# A minibinder for an archaeal activator of Hsp90 ATPase homologue domain

The target was the activator of Hsp90 ATPase homologue 1/2-like C-terminal domain-containing protein of Candidatus Heimdallarchaeota archaeon LC_3.

Target sequence: MYEMIQEITIESNINNVYDALVEEEQLTQWWTHSVKTKPVIGSTSEFGFYGGQVVFKMTVIDLKKPKSVQWECVGGLPEWVDTKLSFTLKEHENRTVLRFKHLNWKSTENLFGMVNHSWALYLKSLKDFIETGTGAPNTT

Starting binder sequence: MKKRKIYRITFEHKGKTYRVAAESPEELIKKVKEIAKENGNPDAEVYQAIAEIFFEDLRQRQQ

Predicted starting complex, target first:
């Protein structure tokens, strides 16, 4: 099994970063405008793109406020099914280090590289949203 | 009057090669899904094509 790992520093406190990862209205401002989620373990979140032509369905498997959020991918693209998203946070003064992992990939030969690059762009969107109020979410 | 960008994908499904074009990634993905639906269950190659359209468009819009 393979994983991708990225780390960014966000100039904000850990609670602000955690809230941006779990609150539906905030997720729409950095990830995609089409979000249906609840911060409840076992609930299924839906992240939609292109008028619902691509919908990632992910079950919330960990919520350790304010330090950890994890999802397990259960629907969308088949290569994503059974993969996991992991956001872990550490606060240092008024800065937050976010360590992102996308775990349990069966192969690096197909979508892995494109997804890895895409995550770098969306993590920048998250950082920009928290620090400036303006992200770059998918709006289609 | 300006023309929109044309999006293209070539993919295989059930031993046939399809070349599809559309004026948006959303429309292109929809056409790929329609072809798969008309020719049996979607397979890994169809989902790979959908993912390539999705992630390539995201990459181009953000660098």
């Amino acid at each position: 099994m393979y994983e991708m790992i990225q780390e960014i520093t966000i100039e904000s406190n850990i609670n602000n970063v955690y809230d941006a990862l779990v609150e539906e209205e905030q997720l729409t401002q950095w990830w995609t405008h089409s979000v249906k989620t609840k911060p409840v373990i076992g609930s299924t979140s839906e992240f939609g793109f292109y008028g619902g032509q691509v919908v990632f369905k992910m079950t919330v498997i960990d919520l350790k406020k304010p330090k950890s959020v994890q999802w397990e991918c259960v629907g969308g693209l088949p290569e994503w099914v059974d993969t996991k998203l992991s956001f872990t946070l550490k606060e240092h003064e008024n800065r937050t280090v976010l360590r992102f992992k996308h775990l349990n990939w069966k192969s690096t030969e197909n979508l892995f590289g494109m997804v890895n690059h895409s995550w770098a762009l969306y993590l920048k969107s998250l950082k920009d949203f928290i620090e400036t109020g303006t992200g770059a979410p998918n709006t289609t | 009057m300006k023309k929109r960008k044309i999006y293209r994908i070539t993919f295989e499904h059930k031993g046939k090669t399809y070349r599809v074009a559309a004026e948006s990634p959303e429309e292109l993905i929809k056409k790929v899904k329609e072809i798969a639906k008309e020719n049996g269950n979607p397979d890994a190659e169809v989902y790979q094509a959908i993912a390539e359209i999705f992630f390539e468009d995201l990459r181009q819009r953000q660098q």

All structures and effects on binding described here came from computation, not from experiment.

1. Glu26Lys and Phe54Met together were predicted to boost binding greatly. The starting design had no reliable placement on the target, whereas this variant settled into a defined one. Lys26, in the binder's first helix, lay against the target's loop residue Tyr50. Met54, in the second helix, nestled among the target's Phe49, Tyr50, Val54 and Phe56. A flexible methionine may have suited this largely aromatic patch better than a rigid ring, although neither swap was tested alone. The variant became the parent.

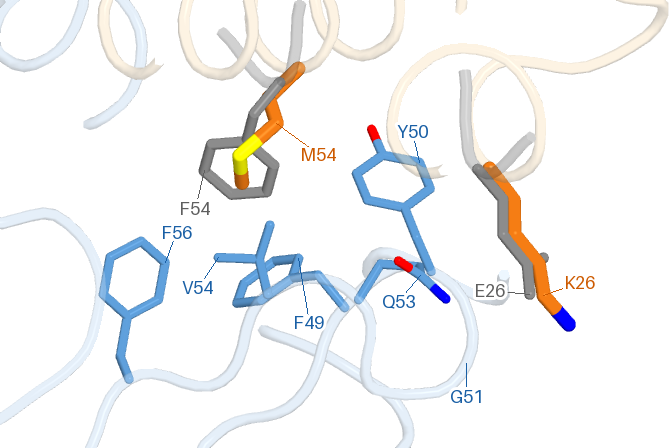
Phe54Met and Glu26Lys beside target Phe49, Tyr50, Val54 and Phe56, with old side chains in gray, new ones in orange and target residues in blue. Throughout, dashed lines are the polar contacts of just the one model drawn; the discussion ignores those that don't recur across predictions.

2. With Ile50Glu, the modelled interaction got much weaker. Ile50, in the second helix, had only grazed the target's Val54 and Leu77, and the glutamate kept just a faint contact with Leu77. The binder's Lys33 also lost its hydrogen bond to the target's Gln53 and merely rested against it. A carboxylate is costly to shield from water, so placing one beside nonpolar side chains was a plausible cause. The parent was kept.

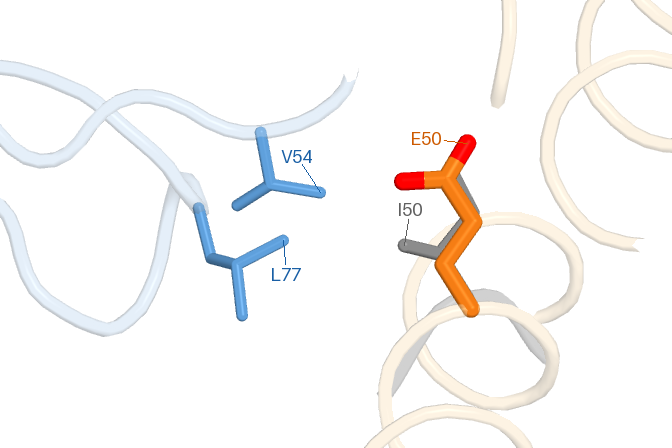
Ile50Glu near target Val54 and Leu77.

3. The variant carrying Leu58Tyr and Arg61Phe came out behind in the prediction. Leu58, in the second helix, had fitted against Ser118, Leu121 and Tyr122 on a target helix. Tyrosine kept the latter two but left Ser118, reaching the loop residues Ala136 and Asn138 and forming a hydrogen bond to the Ala136 backbone. Phe61 also touched Ala136, but could not replace the arginine's hydrogen bond to the backbone of the target's Pro137. Nearby, the binder's Phe55 shifted from target His117 to Val115 and Ser118. The new contacts apparently did not make up for the original fit, and both swaps were dropped.

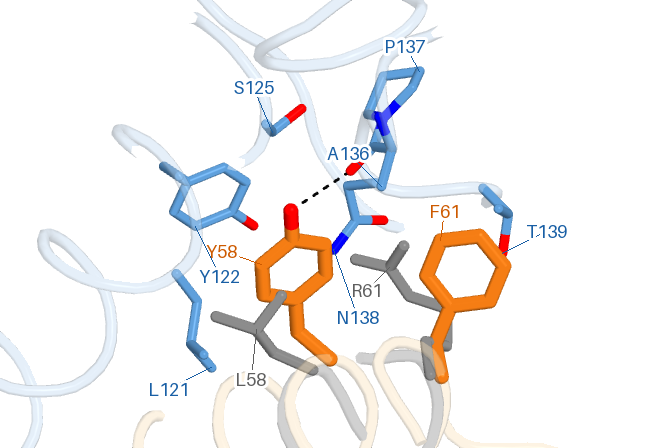
Leu58Tyr and Arg61Phe with target Leu121, Tyr122, Ala136, Pro137 and Asn138.

4. Lys26Leu left predicted binding essentially unchanged. Leucine lay against the target's Tyr50 as lysine had, and the binder's Ile29 picked up a contact with the target's Gln53. Both lysine and leucine can offer hydrocarbon to an aromatic ring, which suggested that the positive charge at position 26 was dispensable. The parent retained Lys26.

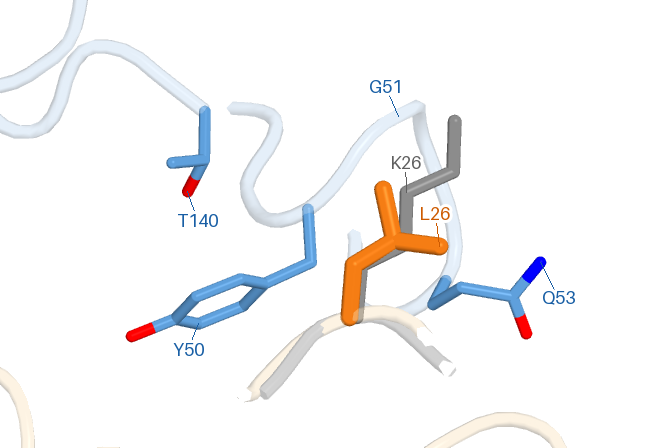
Lys26Leu beside target Tyr50, Gly51 and Gln53.

5. Leu58Phe was expected to hurt badly. The leucine had sat against the target's Ser118, Leu121 and Tyr122, but with phenylalanine the binder could no longer be placed with confidence. Since both side chains are hydrophobic, size or shape was the likelier problem: a broad, flat ring may not have fitted where a compact, branched chain did. Leucine stayed.

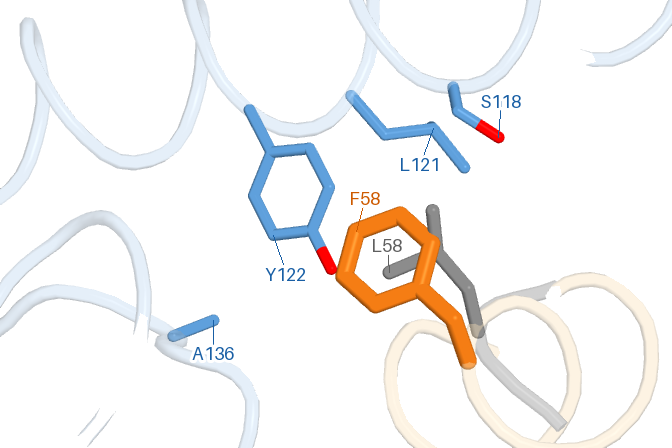
Leu58Phe with target Ser118, Leu121, Tyr122 and Ala136.

6. The Asp57Gln variant was predicted to bind far more weakly. Asp57, in the second helix, had both lain against the target's Tyr50 and formed a hydrogen bond with it, and after the swap no dependable binding arrangement emerged. Glutamine can also form hydrogen bonds, but it is longer and uncharged, so the site may have needed the short reach or strong acceptor character of aspartate. The swap was discarded.

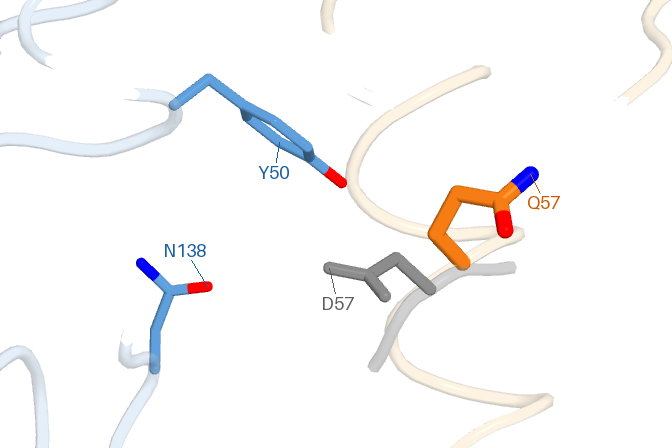
Asp57Gln near target Tyr50 and Asn138.

7. When Gln48Tyr was combined with Ala51Gly, the modelled interaction got stronger. Both positions lay in the second helix. Gln48 had formed a hydrogen bond to the backbone of the target's Asn110, and tyrosine instead spread its ring over Asn110 and Met114. Ala51 had pressed on the target's Leu111, while glycine only brushed Leu111 and Met114. Elsewhere, the binder's Ile29 gained target Gln53, and Met54 lost target Phe56. The ring may have covered more surface while glycine made room, but their contributions were not separated. This variant became the parent.

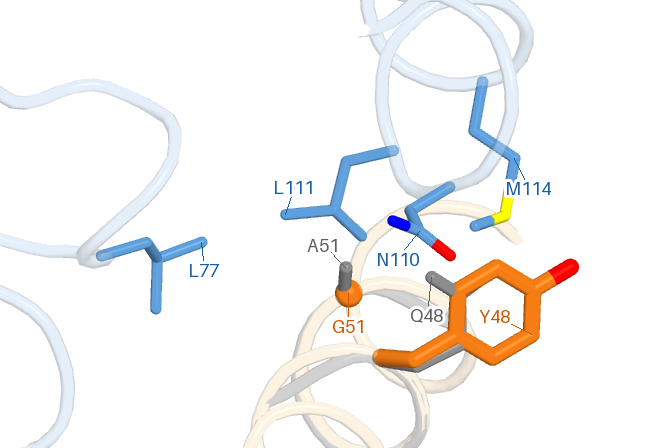
Gln48Tyr and Ala51Gly with target Leu77, Asn110, Leu111 and Met114.

8. Lys26Glu with Leu58Thr fell far behind in the prediction. In the parent, Lys26 had touched the target's Tyr50 and Gly51, and Leu58 had covered Ser118, Leu121 and Tyr122. The variant had no convincing position on the target. Threonine is shorter and more polar than leucine and less comfortable in a helix, so it may have left that patch poorly filled, although the simultaneous charge reversal prevented firm attribution. Neither swap was kept.

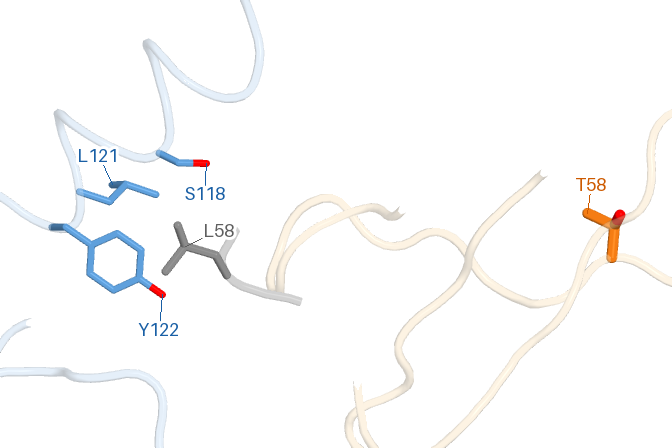
Leu58Thr beside target Ser118, Leu121 and Tyr122, with the variant laid onto the parent's pose.

9. Ile29Thr and Ile50Tyr were together predicted to diminish binding sharply. Ile29, in the first helix, had rested on the target's Tyr50 and Gln53, and Ile50 had made light contact with Val54 and Leu77. With both replaced, the binder's placement became uncertain. Threonine reduced the nonpolar surface at one site, and tyrosine added bulk at the other, so either could have upset the interface or the binder's own packing. The parent kept both isoleucines.

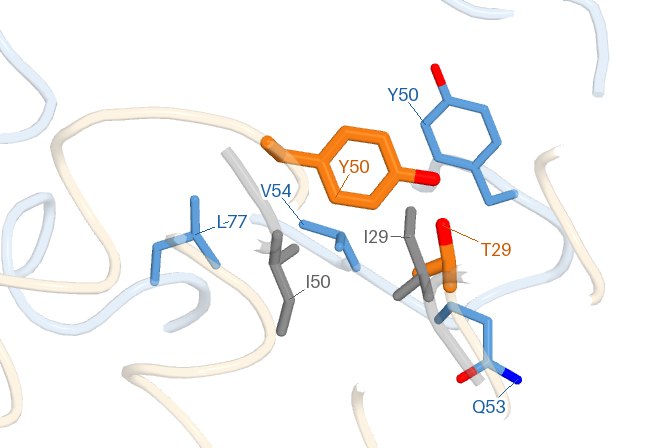
Ile50Tyr and Ile29Thr near target Tyr50, Gln53, Val54 and Leu77, with the variant laid onto the parent's pose.

10. Pairing Lys26Glu with Ile29Val made no appreciable difference to the prediction. Glu26 gave up the target's Gly51 and Val29 gave up Gln53, but both still lay against Tyr50, which seemed to be the contact that mattered. The tolerance of glutamate here pointed, indirectly, to Phe54Met as the main source of the gain in variant 1 and to Leu58Thr as the main liability in variant 8. The parent was unchanged.

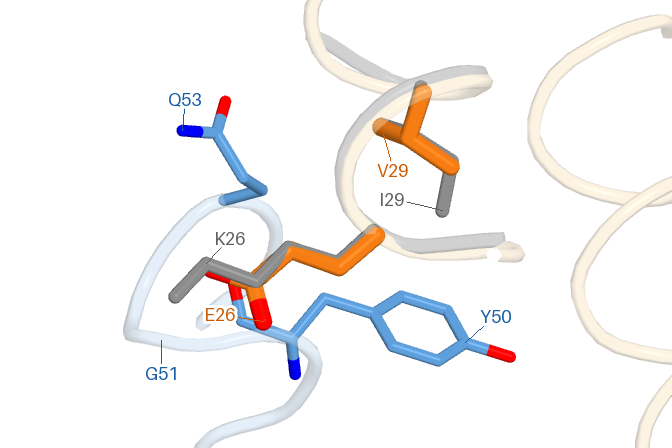
Lys26Glu and Ile29Val beside target Tyr50, Gly51 and Gln53.

11. A variant with Gly51Tyr and Phe55Asp was predicted to bind much more weakly. Gly51 had skimmed the target's Leu111 and Met114, and Phe55, a turn further along the second helix, had lain on Met114 and His117. No trustworthy complex was obtained after the swaps. A large ring in place of glycine could have crowded the target helix, while aspartate replaced an aromatic surface with a charge next to methionine. Either might have been enough, and both were rejected.

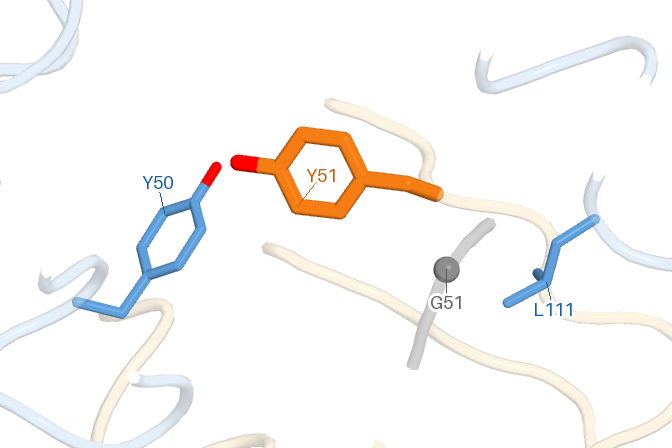
Gly51Tyr with target Tyr50 and Leu111, with the variant laid onto the parent's pose.

12. Leu58Phe, this time in the parent carrying Tyr48 and Gly51, again came out far behind in the prediction. Here the binder kept a defined position, with the ring against the target's Leu121 and Tyr122 but no longer touching Ser118. Tyrosine had lost the same contact in variant 3, supporting the inference that aromatic rings could not settle into the space that leucine occupied. Leu58 was retained.

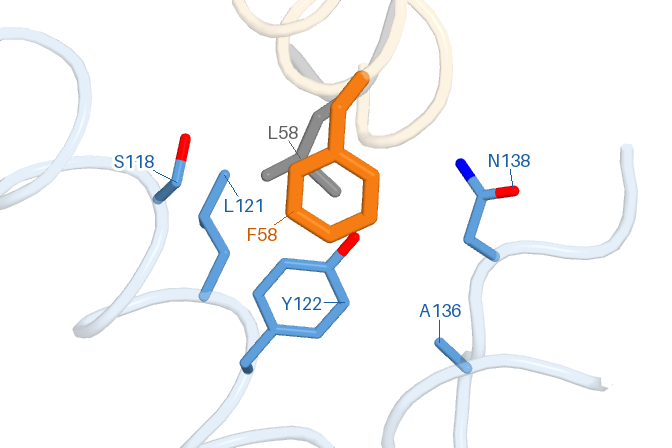
Leu58Phe among target Ser118, Leu121, Tyr122, Ala136 and Asn138.

13. Glu52Lys was expected to hurt binding. Lysine touched the target's Met114 just as glutamate had, but other contacts rearranged. The binder's Tyr48 moved from Met114 to Leu111, Phe55 lost His117, and Ile29 lost Gln53. Met54 regained Phe56 and formed a backbone hydrogen bond to Tyr50. Glutamate may have helped hold its aromatic neighbours on the second helix in place, though the contacts revealed no direct role for its charge. The swap was not carried forward.

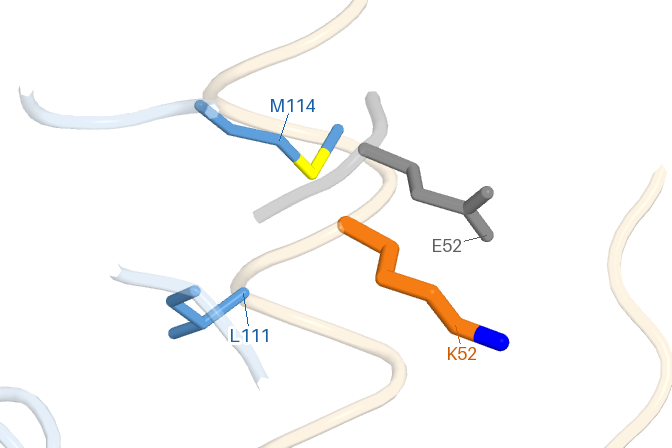
Glu52Lys near target Leu111 and Met114.

14. The Gln62Asn variant was predicted to bind more tightly. Near the end of the second helix, both the old and the new side chain rested on the target's Leu121. The swap kept the amide and shortened the chain by one methylene group, which might have given a neater fit, but the contacts did not explain the gain. This variant became the parent.

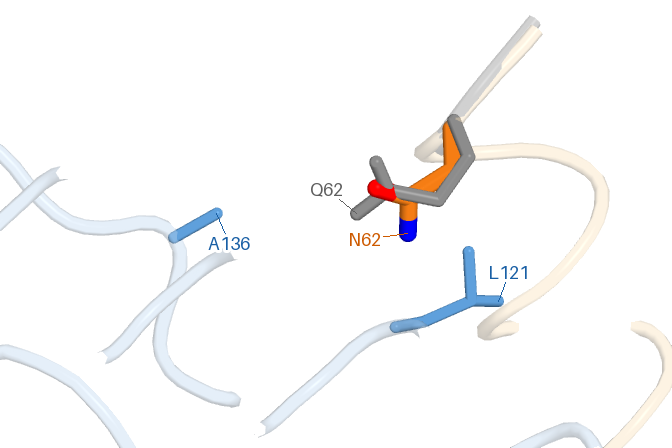
Gln62Asn with target Leu121 and Ala136.

15. After Arg59Asn, the modelled interaction got markedly weaker. Arg59, in the second helix, had made no lasting contact with the target, and asparagine only glanced off His117 and Leu121. In the first helix, Lys30 lost its contact with the target's Gln53, and Lys33 lost its hydrogen bond to the same residue. Asparagine favors helices less than arginine does, and in this more interior position it may have disturbed how the binder sat. Arginine was kept.

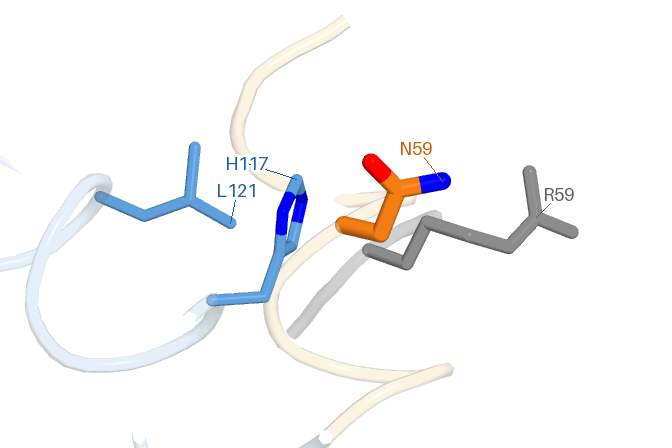
Arg59Asn near target His117 and Leu121.

16. Tyr47Leu together with Phe55Ile was predicted to diminish binding substantially. In the second helix, Leu47 still met the target's Pro78, as tyrosine had. Ile55 kept Met114 but did not reach His117. The binder's Ile29 also lost target Gln53, and Asn62 lost Leu121. Aromatic rings pack well against proline, methionine and histidine, so smaller aliphatic chains may have been poor substitutes, though the loss could not be assigned to either swap. Both were abandoned.

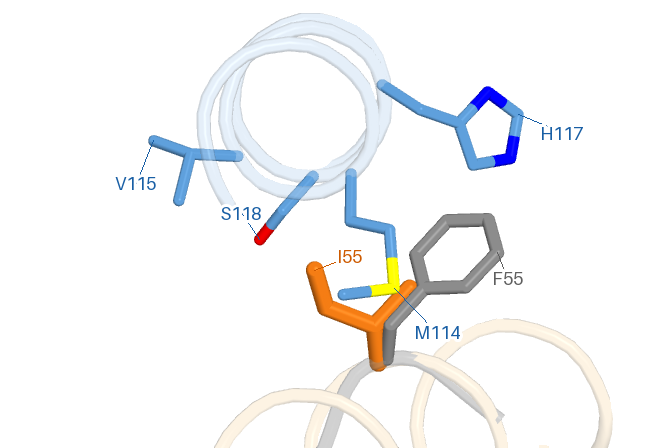
Phe55Ile with target Met114, Val115, His117 and Ser118.

17. Pro25Ala with Glu52Phe came out well behind in the prediction. Ala25, in the first helix, still touched the target's Tyr50, and Phe52 still touched Met114. However, the binder's Tyr48 lost Met114, as it had with Lys52, and Phe55 gained target Leu77. Lys30 and Lys33 lost their earlier contacts with the target's Gln53, which instead formed hydrogen bonds with the backbone of Lys26 and Lys30. The binder seemed to have shifted, perhaps through crowding at Met114 or the loss of proline's rigidity. The parent was kept.

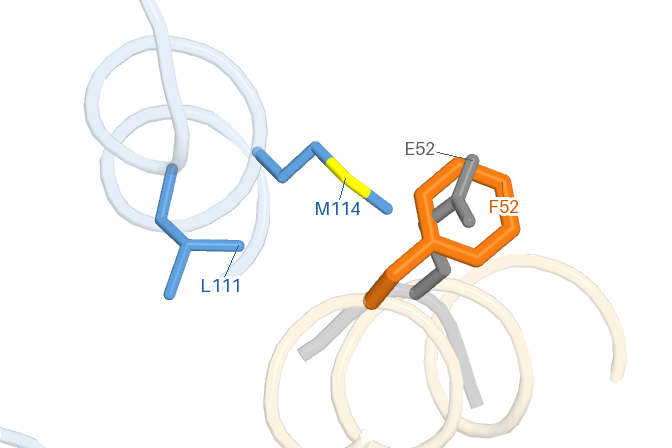
Glu52Phe beside target Leu111 and Met114.

The best design overall was variant 14, which carried Glu26Lys, Gln48Tyr, Ala51Gly, Phe54Met and Gln62Asn. It was predicted to bind far more tightly than the starting design, with a confidently modelled interface.

Final binder sequence: MKKRKIYRITFEHKGKTYRVAAESPKELIKKVKEIAKENGNPDAEVYYAIGEIMFEDLRQRNQ

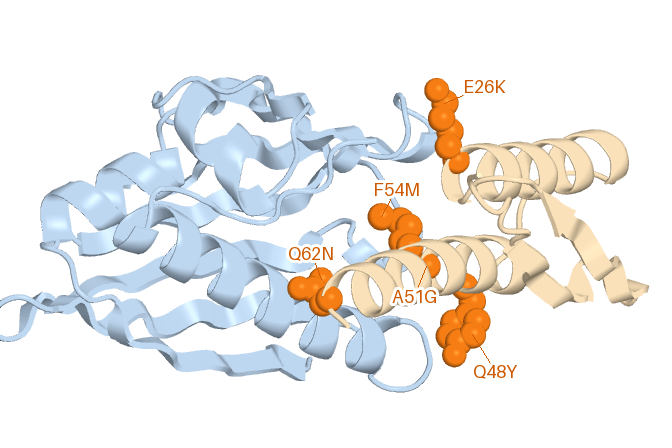
The whole final complex, with the target in pale blue, the binder in pale orange and side chains that differ from the start as orange spheres.

Around the target's Tyr50, the predictions favored a flexible, nonpolar Met54 that also reached Phe49 and Val54, and a short, acidic Asp57 as a hydrogen-bond partner. The binder's Pro25, Lys26 and Ile29 completed the packing on Tyr50, while Lys30 and Lys33 engaged the target's Gln53. Position 26 tolerated leucine, and the pairing of Glu26 with Val29 was also neutral.

Along the target surface from Asn110 to Tyr122, they favored an aromatic Tyr48 paired with a small Gly51, Glu52 beside target Met114, and Phe55 spanning Met114 and His117. Position 58 called for leucine against Ser118, Leu121 and Tyr122, and position 62 for the shorter amide, asparagine, at Leu121. Tyr47 covered the target's Pro78.

The clearest swaps to avoid, each predicted to hurt on its own, were phenylalanine at 58, glutamine at 57, glutamate at 50, lysine at 52 and asparagine at 59. Bulk at 51, loss of the rings at 47 and 55, and tyrosine or threonine at 58 were disfavored only in combinations. Ile50 and Arg59 appeared worth keeping even though they made little or no contact with the target.